Researcher: The target is an acylphosphatase from a Spirochaetota bacterium, with this sequence: MPGVRKHLIIRGRVQGVFYRVSFQERAFALDVTGWVKNNYEGSVEAVIEGSEGSIDKLIKWCYHGPRGASVTDVEVKSEEHTGSFNTLSIKHGGW

The starting nanobody, numbered sequentially along its chain, is: QVQLQESGGGLVQPGGSLRLSCAASGSQSGYGFAGWYRQTPGNQRELVATIFHDGSPLYADSLKGRFTISRENAENTVYLQMNSLKPEDTAIYYCKYLDRVGEEVVGYYWGQGTQVTVSS

The predicted pose of the binder on its target:
């Protein structure tokens, strides 16, 4: 059963609205692994791996986001699946 | 550390109803994800319903509105109301809980499971 890997850049009013926490919880519910982080310029970036169905569901949610978010763009790039993640982590600054 | 207490399972006739509950004790935060999964012999656990920290639910497509998940924050308890039960709903139902403080996950927990049997 091949998994898929996607690299996402999510733009809009997407920081300060619990986007990363909401993303992590949905990934956790769908057995999607990878990471999600805030970028300095205001976007949210993620790399995710999972089944095609679970990944599609999570990306569909990304276009709407949590209550309070206003998503203007979701950039999706397919990458080669590696199986290198055990959970979906929120990346923070190093402090 | 969080301990999960599941209740509400049992034997019920087709068309009947059950209400499952999952109480999380020992949590200091009150914020987190909770959900219900089910498993039949020889199969992997499958999602039934979750409720996210913001109160929004997610349901497996196969439920067709027969089940409702809800959360009582004051008691840190999640409920699954199961109506119009069918024999194919027979399974062990597991509570899944993610405990967090802000953006930090403090722990991941599974309940021990509660049997639901739908049979005439």
């Amino acid at each position: 059963m091949p998994g898929v890997r996607k690299h996402l850049i999510i733009r809009g009013r997407v920081q300060g609205v619990f986007y990363r926490v909401s993303f992590q919880e949905r990934a956790f519910a769908l057995d999607v692994t990878g990471w999600v982080k805030n970028n300095y310029e205001g976007s949210v970036e993620a790399v995710i791996e999972g089944s095609e169905g679970s990944i599609d569901k999570l990306i569909k949610w990304c276009y709407h986001g949590p209550r309070g978010a206003s998503v203007t763009d979701v950039e999706v790039k397919s990458e080669e699946h590696t199986g290198s993640f055990n959970t979906l982590s929120i990346k923070h600054g190093g402090w | 550390q969080v301990q999960l207490q599941e209740s509400g399972g049992g034997l019920v006739q087709p068309g009947g109803s059950l209400r499952l509950s999952c109480a999380a004790s020992g949590s200091q935060s009150g914020y987190g994800f909770a959900g219900w999964y089910r498993q039949t012999p020889g199969n992997q656990r499958e999602l039934v319903a979750t409720i996210f920290h913001d109160g929004s639910p997610l349901y497996a497509d196969s439920l067709k509105g027969r089940f409702t998940i809800s959360r009582e924050n004051a008691e840190n308890t999640v409920y699954l109301q199961m109506n119009s039960l069918k024999p194919e709903d027979t399974a062990i139902y597991y509570c899944k809980y993610l405990d967090r403080v802000g953006e930090e996950v403090v722990g991941y927990y599974w309940g021990q499971g509660t049997q639901v049997t739908v049979s005439s």

Modeller: All structures and mutation effects here are inferred from computed predictions rather than measured.

Researcher: What does H53S do in the nanobody's CDR2?

Modeller: It is expected to help. Histidine lies against target S22 and E25, hydrogen-bonding to E25 through both backbone and side chain. Serine gives up the packing but keeps the bonding, which suggests that a small hydroxyl serves this carboxylate better than a ring. This mutant becomes the best design so far.

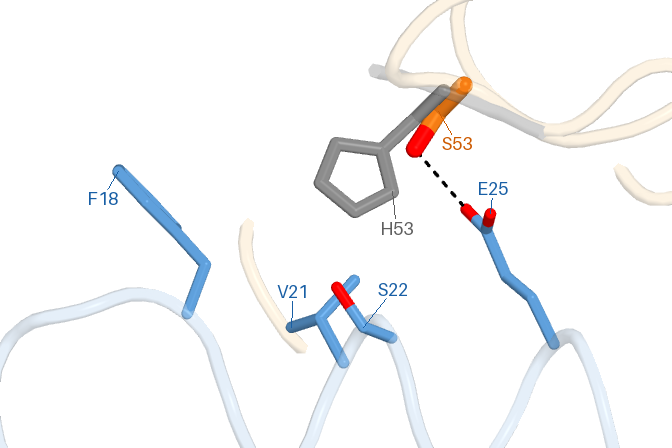
H53S beside target F18, V21, S22 and E25, with the old side chain gray, the new one orange and target residues blue. These views use one predicted model apiece and draw its polar contacts as dashes; the text follows the consensus of the predictions, so the two can differ.

Researcher: And V105F, in CDR3?

Modeller: Predicted binding is about the same, so valine stays. It rests on target F28, whereas phenylalanine finds no lasting contact, and binder K96 loses its hydrogen bond to the F28 backbone. These losses don't explain the unchanged result.

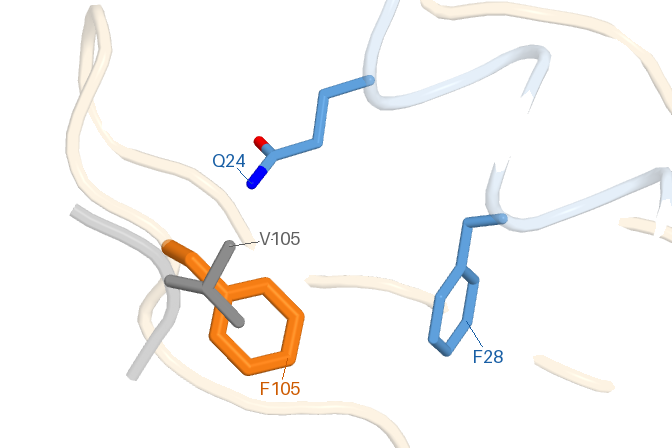
V105F with target Q24 and F28.

Researcher: What about R100Y, in the same loop?

Modeller: That mutant is a poorer predicted binder. Arginine leans on target V21 and hydrogen-bonds to Q24, while tyrosine bonds to E25 instead. The exchange seems unfavorable in this version of the loop, and arginine stays.

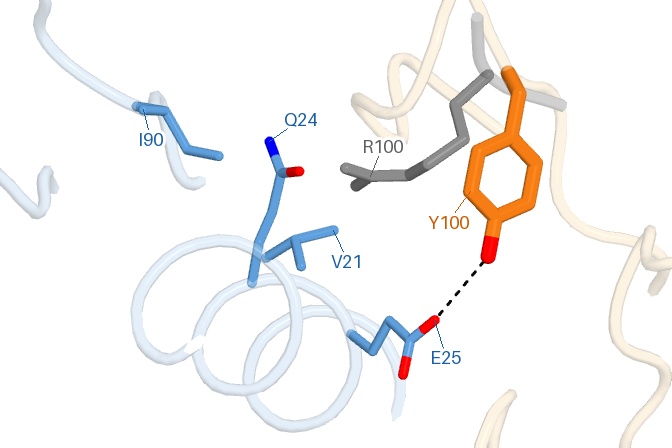
R100Y with target V21, Q24, E25 and I90.

Researcher: Suppose the two are combined, as R100Y/V105F?

Modeller: The pair is expected to hurt and is set aside. Here tyrosine preserves arginine's contacts with target V21 and Q24, phenylalanine takes valine's place on target F28, and binder E103 reaches target F18. The contacts offer no clear reason for the decline.

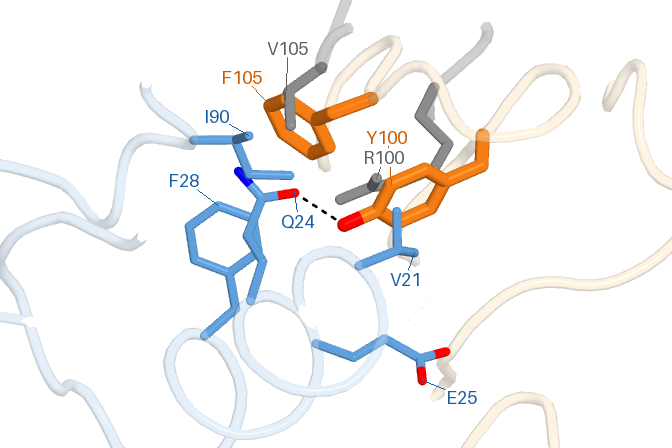
R100Y/V105F with target V21, Q24, E25, F28 and I90.

Researcher: How does L98F/R100Y fare, with both mutations in CDR3?

Modeller: It is a better predicted binder and becomes the best design so far. Tyrosine again trades target V21 and Q24 for E25, while binder F98 meets target F28 as leucine does. Since R100Y alone is unfavorable, L98F appears to make the difference, at least alongside tyrosine. Ring-against-ring packing may outweigh the contacts lost from binder F33 to target A29 and from binder K96 to the F28 backbone.

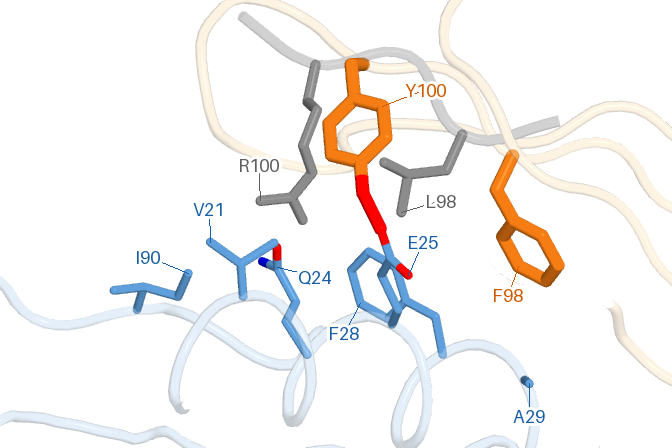
L98F/R100Y with target V21, Q24, E25, F28, A29 and I90.

Researcher: What happens with V105M on that background?

Modeller: The mutation is expected to help. Valine now touches target Q24 and F28, with a backbone hydrogen bond to Q24. Methionine keeps only F28, but binder Y100 also settles against that ring, giving up its hydrogen bond to target E25. Flexible methionine may let the loop fit more snugly around F28. The best design so far now carries H53S/L98F/R100Y/V105M.

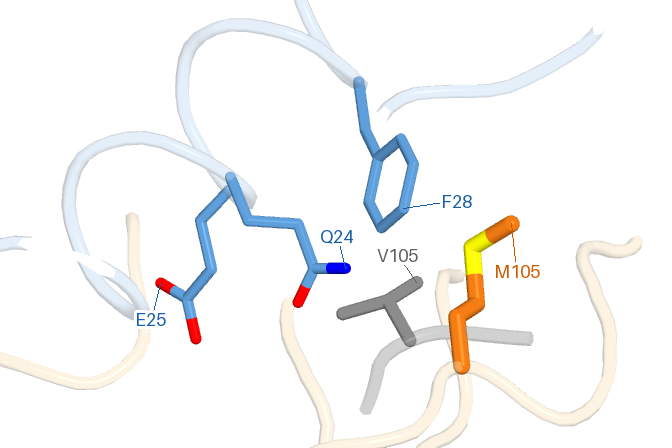
V105M with target Q24, E25 and F28.

Researcher: Back in CDR2, what does F52S/L58I do?

Modeller: It gives a far poorer predicted binder. Binder F52 normally covers E25, R26 and A29 on the target helix, and binder L58 lies against target L30 and K57. The mutant has no reliable modelled placement. Losing the broad ring is a plausible cause, but the two mutations can't be separated, and neither is kept.

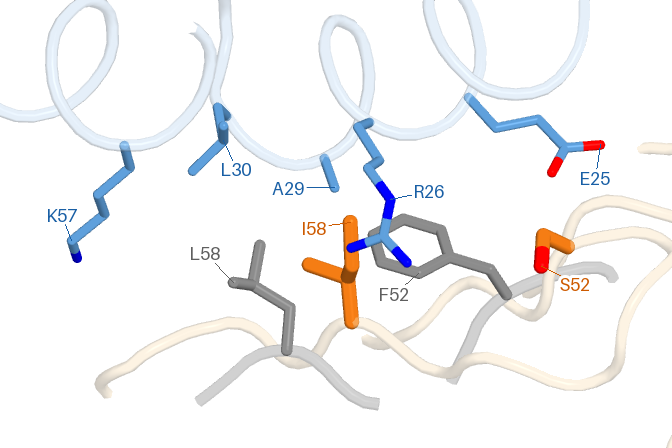
F52S/L58I with target E25, R26, A29, L30 and K57.

Researcher: What about F33K, in CDR1?

Modeller: Lysine there is expected to hurt badly. Phenylalanine sits against target E25, and with lysine the predicted docking becomes uncertain. A nearby glutamate doesn't guarantee a useful salt bridge, and this site may need a flat, nonpolar surface. F33 stays.

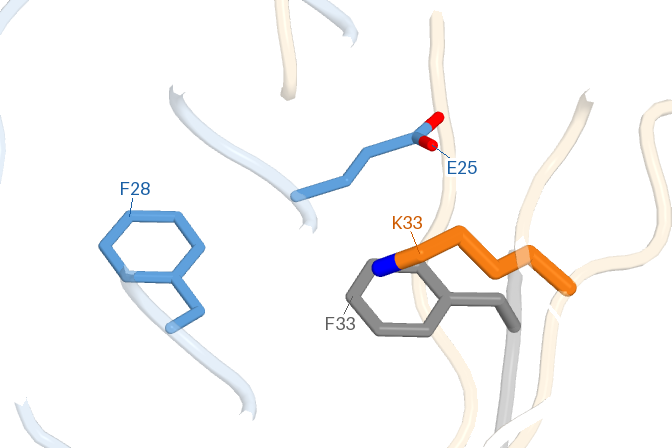
F33K with target E25 and F28.

Researcher: And F33L/S53R, spanning CDR1 and CDR2?

Modeller: This is a much poorer predicted binder, so it is dropped. Leucine still touches target E25, and arginine replaces serine's hydrogen bonds with packing and a salt bridge to that glutamate. Binder S56 gains a bond to target R26, but binder L58 and Y59 let go of target K57, and binder Y100 leaves target F28. The nanobody may be sitting differently, though neither mutation can be singled out.

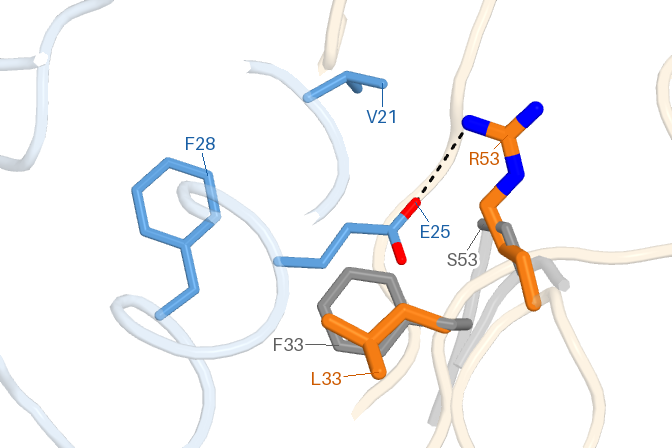
F33L/S53R with target V21, E25 and F28.

Researcher: How does F33P compare with the best design so far?

Modeller: It is expected to hurt a great deal and isn't kept. Proline still contacts target E25, while binder S56 gains target R26 and binder L58 loses target K57. Merely touching E25 seems insufficient: proline lacks the aromatic face and may also distort the backbone.

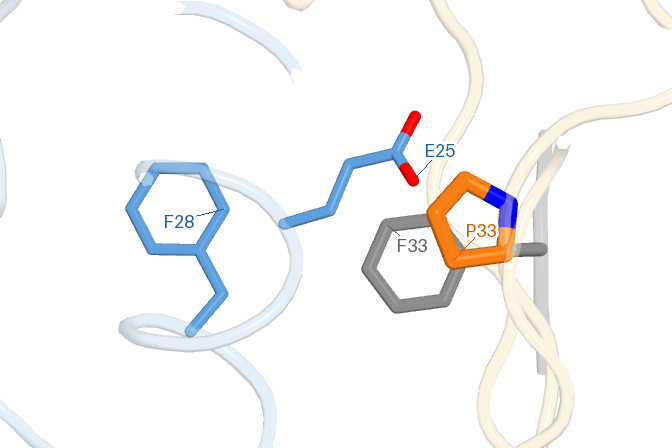
F33P with target E25 and F28.

Researcher: What does S53A do?

Modeller: Alanine makes a poorer predicted binder. It only grazes target E25, without serine's backbone or side-chain hydrogen bonding. As the two residues differ by just a hydroxyl, that group probably holds this part of CDR2 against the glutamate. Serine is retained.

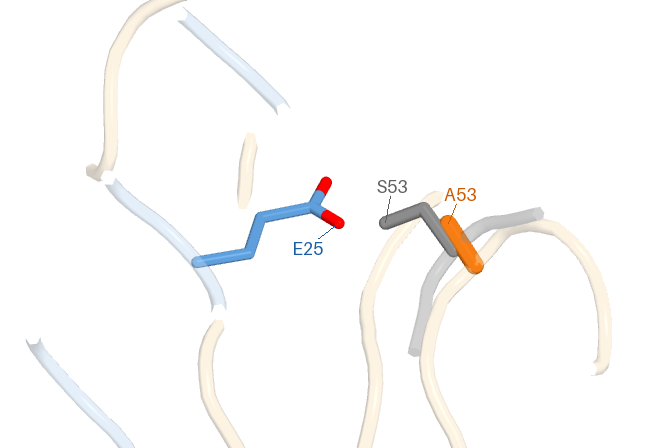
S53A with target E25.

Researcher: And F98H, in CDR3?

Modeller: It is expected to hurt. Histidine remains on target F28, and binder F33 joins it, but binder Y100 leaves that ring. Framework Y37 also loses its hydrogen bond to the target's A29 backbone, and binder L58 loses target K57. A smaller, more polar ring probably suits this hydrophobic patch less well, so F98 stays.

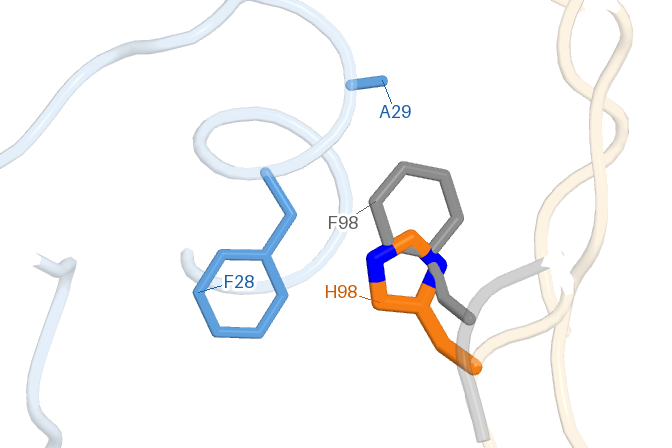
F98H with target F28 and A29.

Researcher: What about S53K?

Modeller: It is neither a better nor a poorer predicted binder, and serine stays. Lysine swaps the hydrogen bonds to target E25 for packing and a salt bridge. Meanwhile the binder loses contacts from D54 to target R26, Y100 to target E25 and E103 to target V21. The new charge pair may just offset those losses.

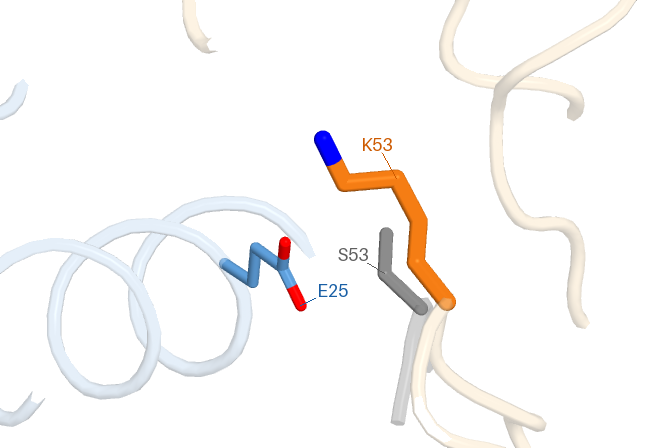
S53K with target E25.

Researcher: How does Y100N fare?

Modeller: It is expected to make little difference. Tyrosine rests against target E25 and F28, whereas asparagine hardly reaches E25. Binder E103 picks up packing with target I90 and a hydrogen bond to target H92, which may compensate. Tyrosine is kept, though its ring appears dispensable here.

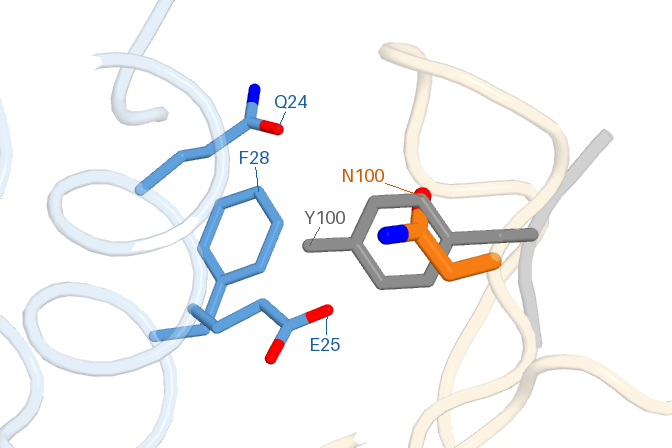
Y100N with target Q24, E25 and F28.

Researcher: What happens with D54S, in CDR2?

Modeller: The result is a poorer predicted binder. Aspartate forms a salt bridge with target R26, while the shorter, neutral serine makes no consistent contact. The negative charge seems useful opposite that arginine, and D54 remains.

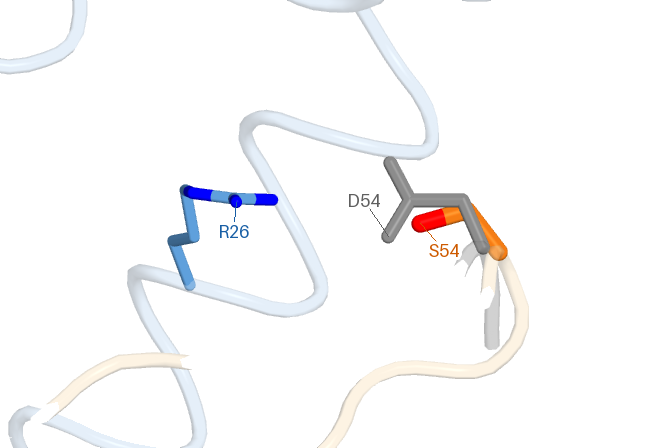
D54S with target R26.

Researcher: And F52W?

Modeller: Tryptophan is expected to hurt severely. Where phenylalanine fits across target E25, R26 and A29, this mutant yields no dependable binding arrangement. The larger ring system may not fit against the helix, so it isn't adopted.

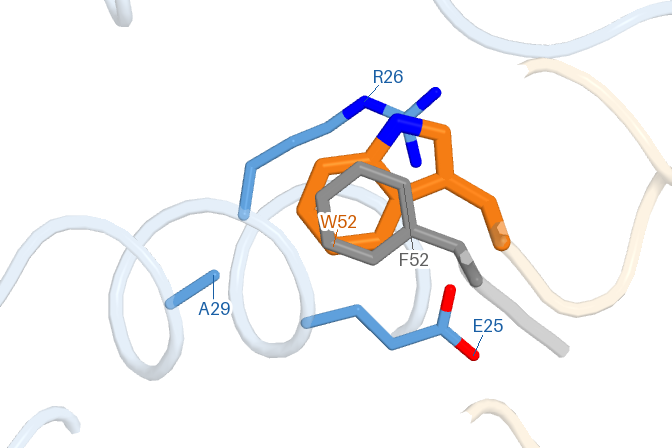
F52W with target E25, R26 and A29.

Researcher: What does S53G do?

Modeller: It makes a far poorer predicted binder, and serine stays. The hydrogen bonds to target E25 disappear, with no stable contact in their place. Glycine lacks the hydroxyl, as alanine does, and its extra backbone freedom may explain the larger drop.

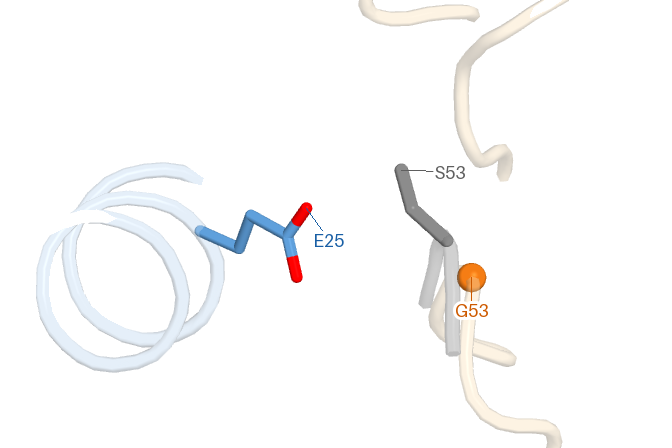
S53G with target E25.

Researcher: How about F52L?

Modeller: That is expected to hurt greatly. Leucine keeps phenylalanine's contacts with target E25 and R26 but misses A29, and binder D54 loses its salt bridge to R26. Taken with tryptophan, this suggests that the site needs a particular size and shape as well as hydrophobicity. F52 stays.

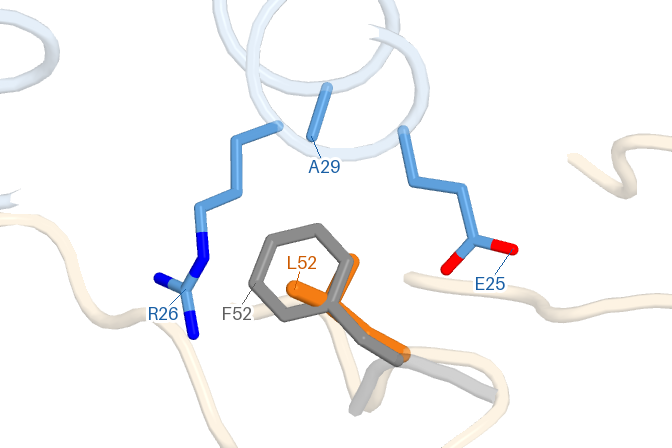
F52L with target E25, R26 and A29.

Researcher: Which design is best overall?

Modeller: H53S/L98F/R100Y/V105M, a far better predicted binder than the starting nanobody, with a confidently modelled interface. Its sequence is: QVQLQESGGGLVQPGGSLRLSCAASGSQSGYGFAGWYRQTPGNQRELVATIFSDGSPLYADSLKGRFTISRENAENTVYLQMNSLKPEDTAIYYCKYFDYVGEEMVGYYWGQGTQVTVSS

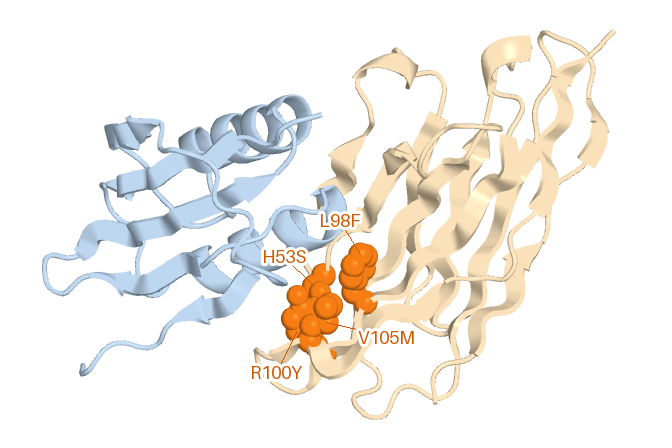
The whole final complex, with the target pale blue, the binder pale orange and side chains that differ from the start as orange spheres.

Researcher: So what does this target want from a binder?

Modeller: The predictions favor a close fit to the target helix around E25, R26, F28 and A29. That means phenylalanine at binder 33, against E25, and at binder 52, across E25, R26 and A29. Binder 53 does well with serine bonding to E25, with lysine about equal, and binder 54 with aspartate facing R26. Around target F28, the preference is for nonpolar packing from phenylalanine at binder 98 and methionine at 105, while binder 100 accepts tyrosine or asparagine.

The modelled interface also has binder Y37 and T50 at target A29, L58 at target L30, and L58, Y59 and D61 at target K57, although none of these is changed on its own.

The predictions argue against replacing binder F33 or resizing F52, against alanine or glycine at 53, and against removing the charge at 54 or putting a more polar ring at 98.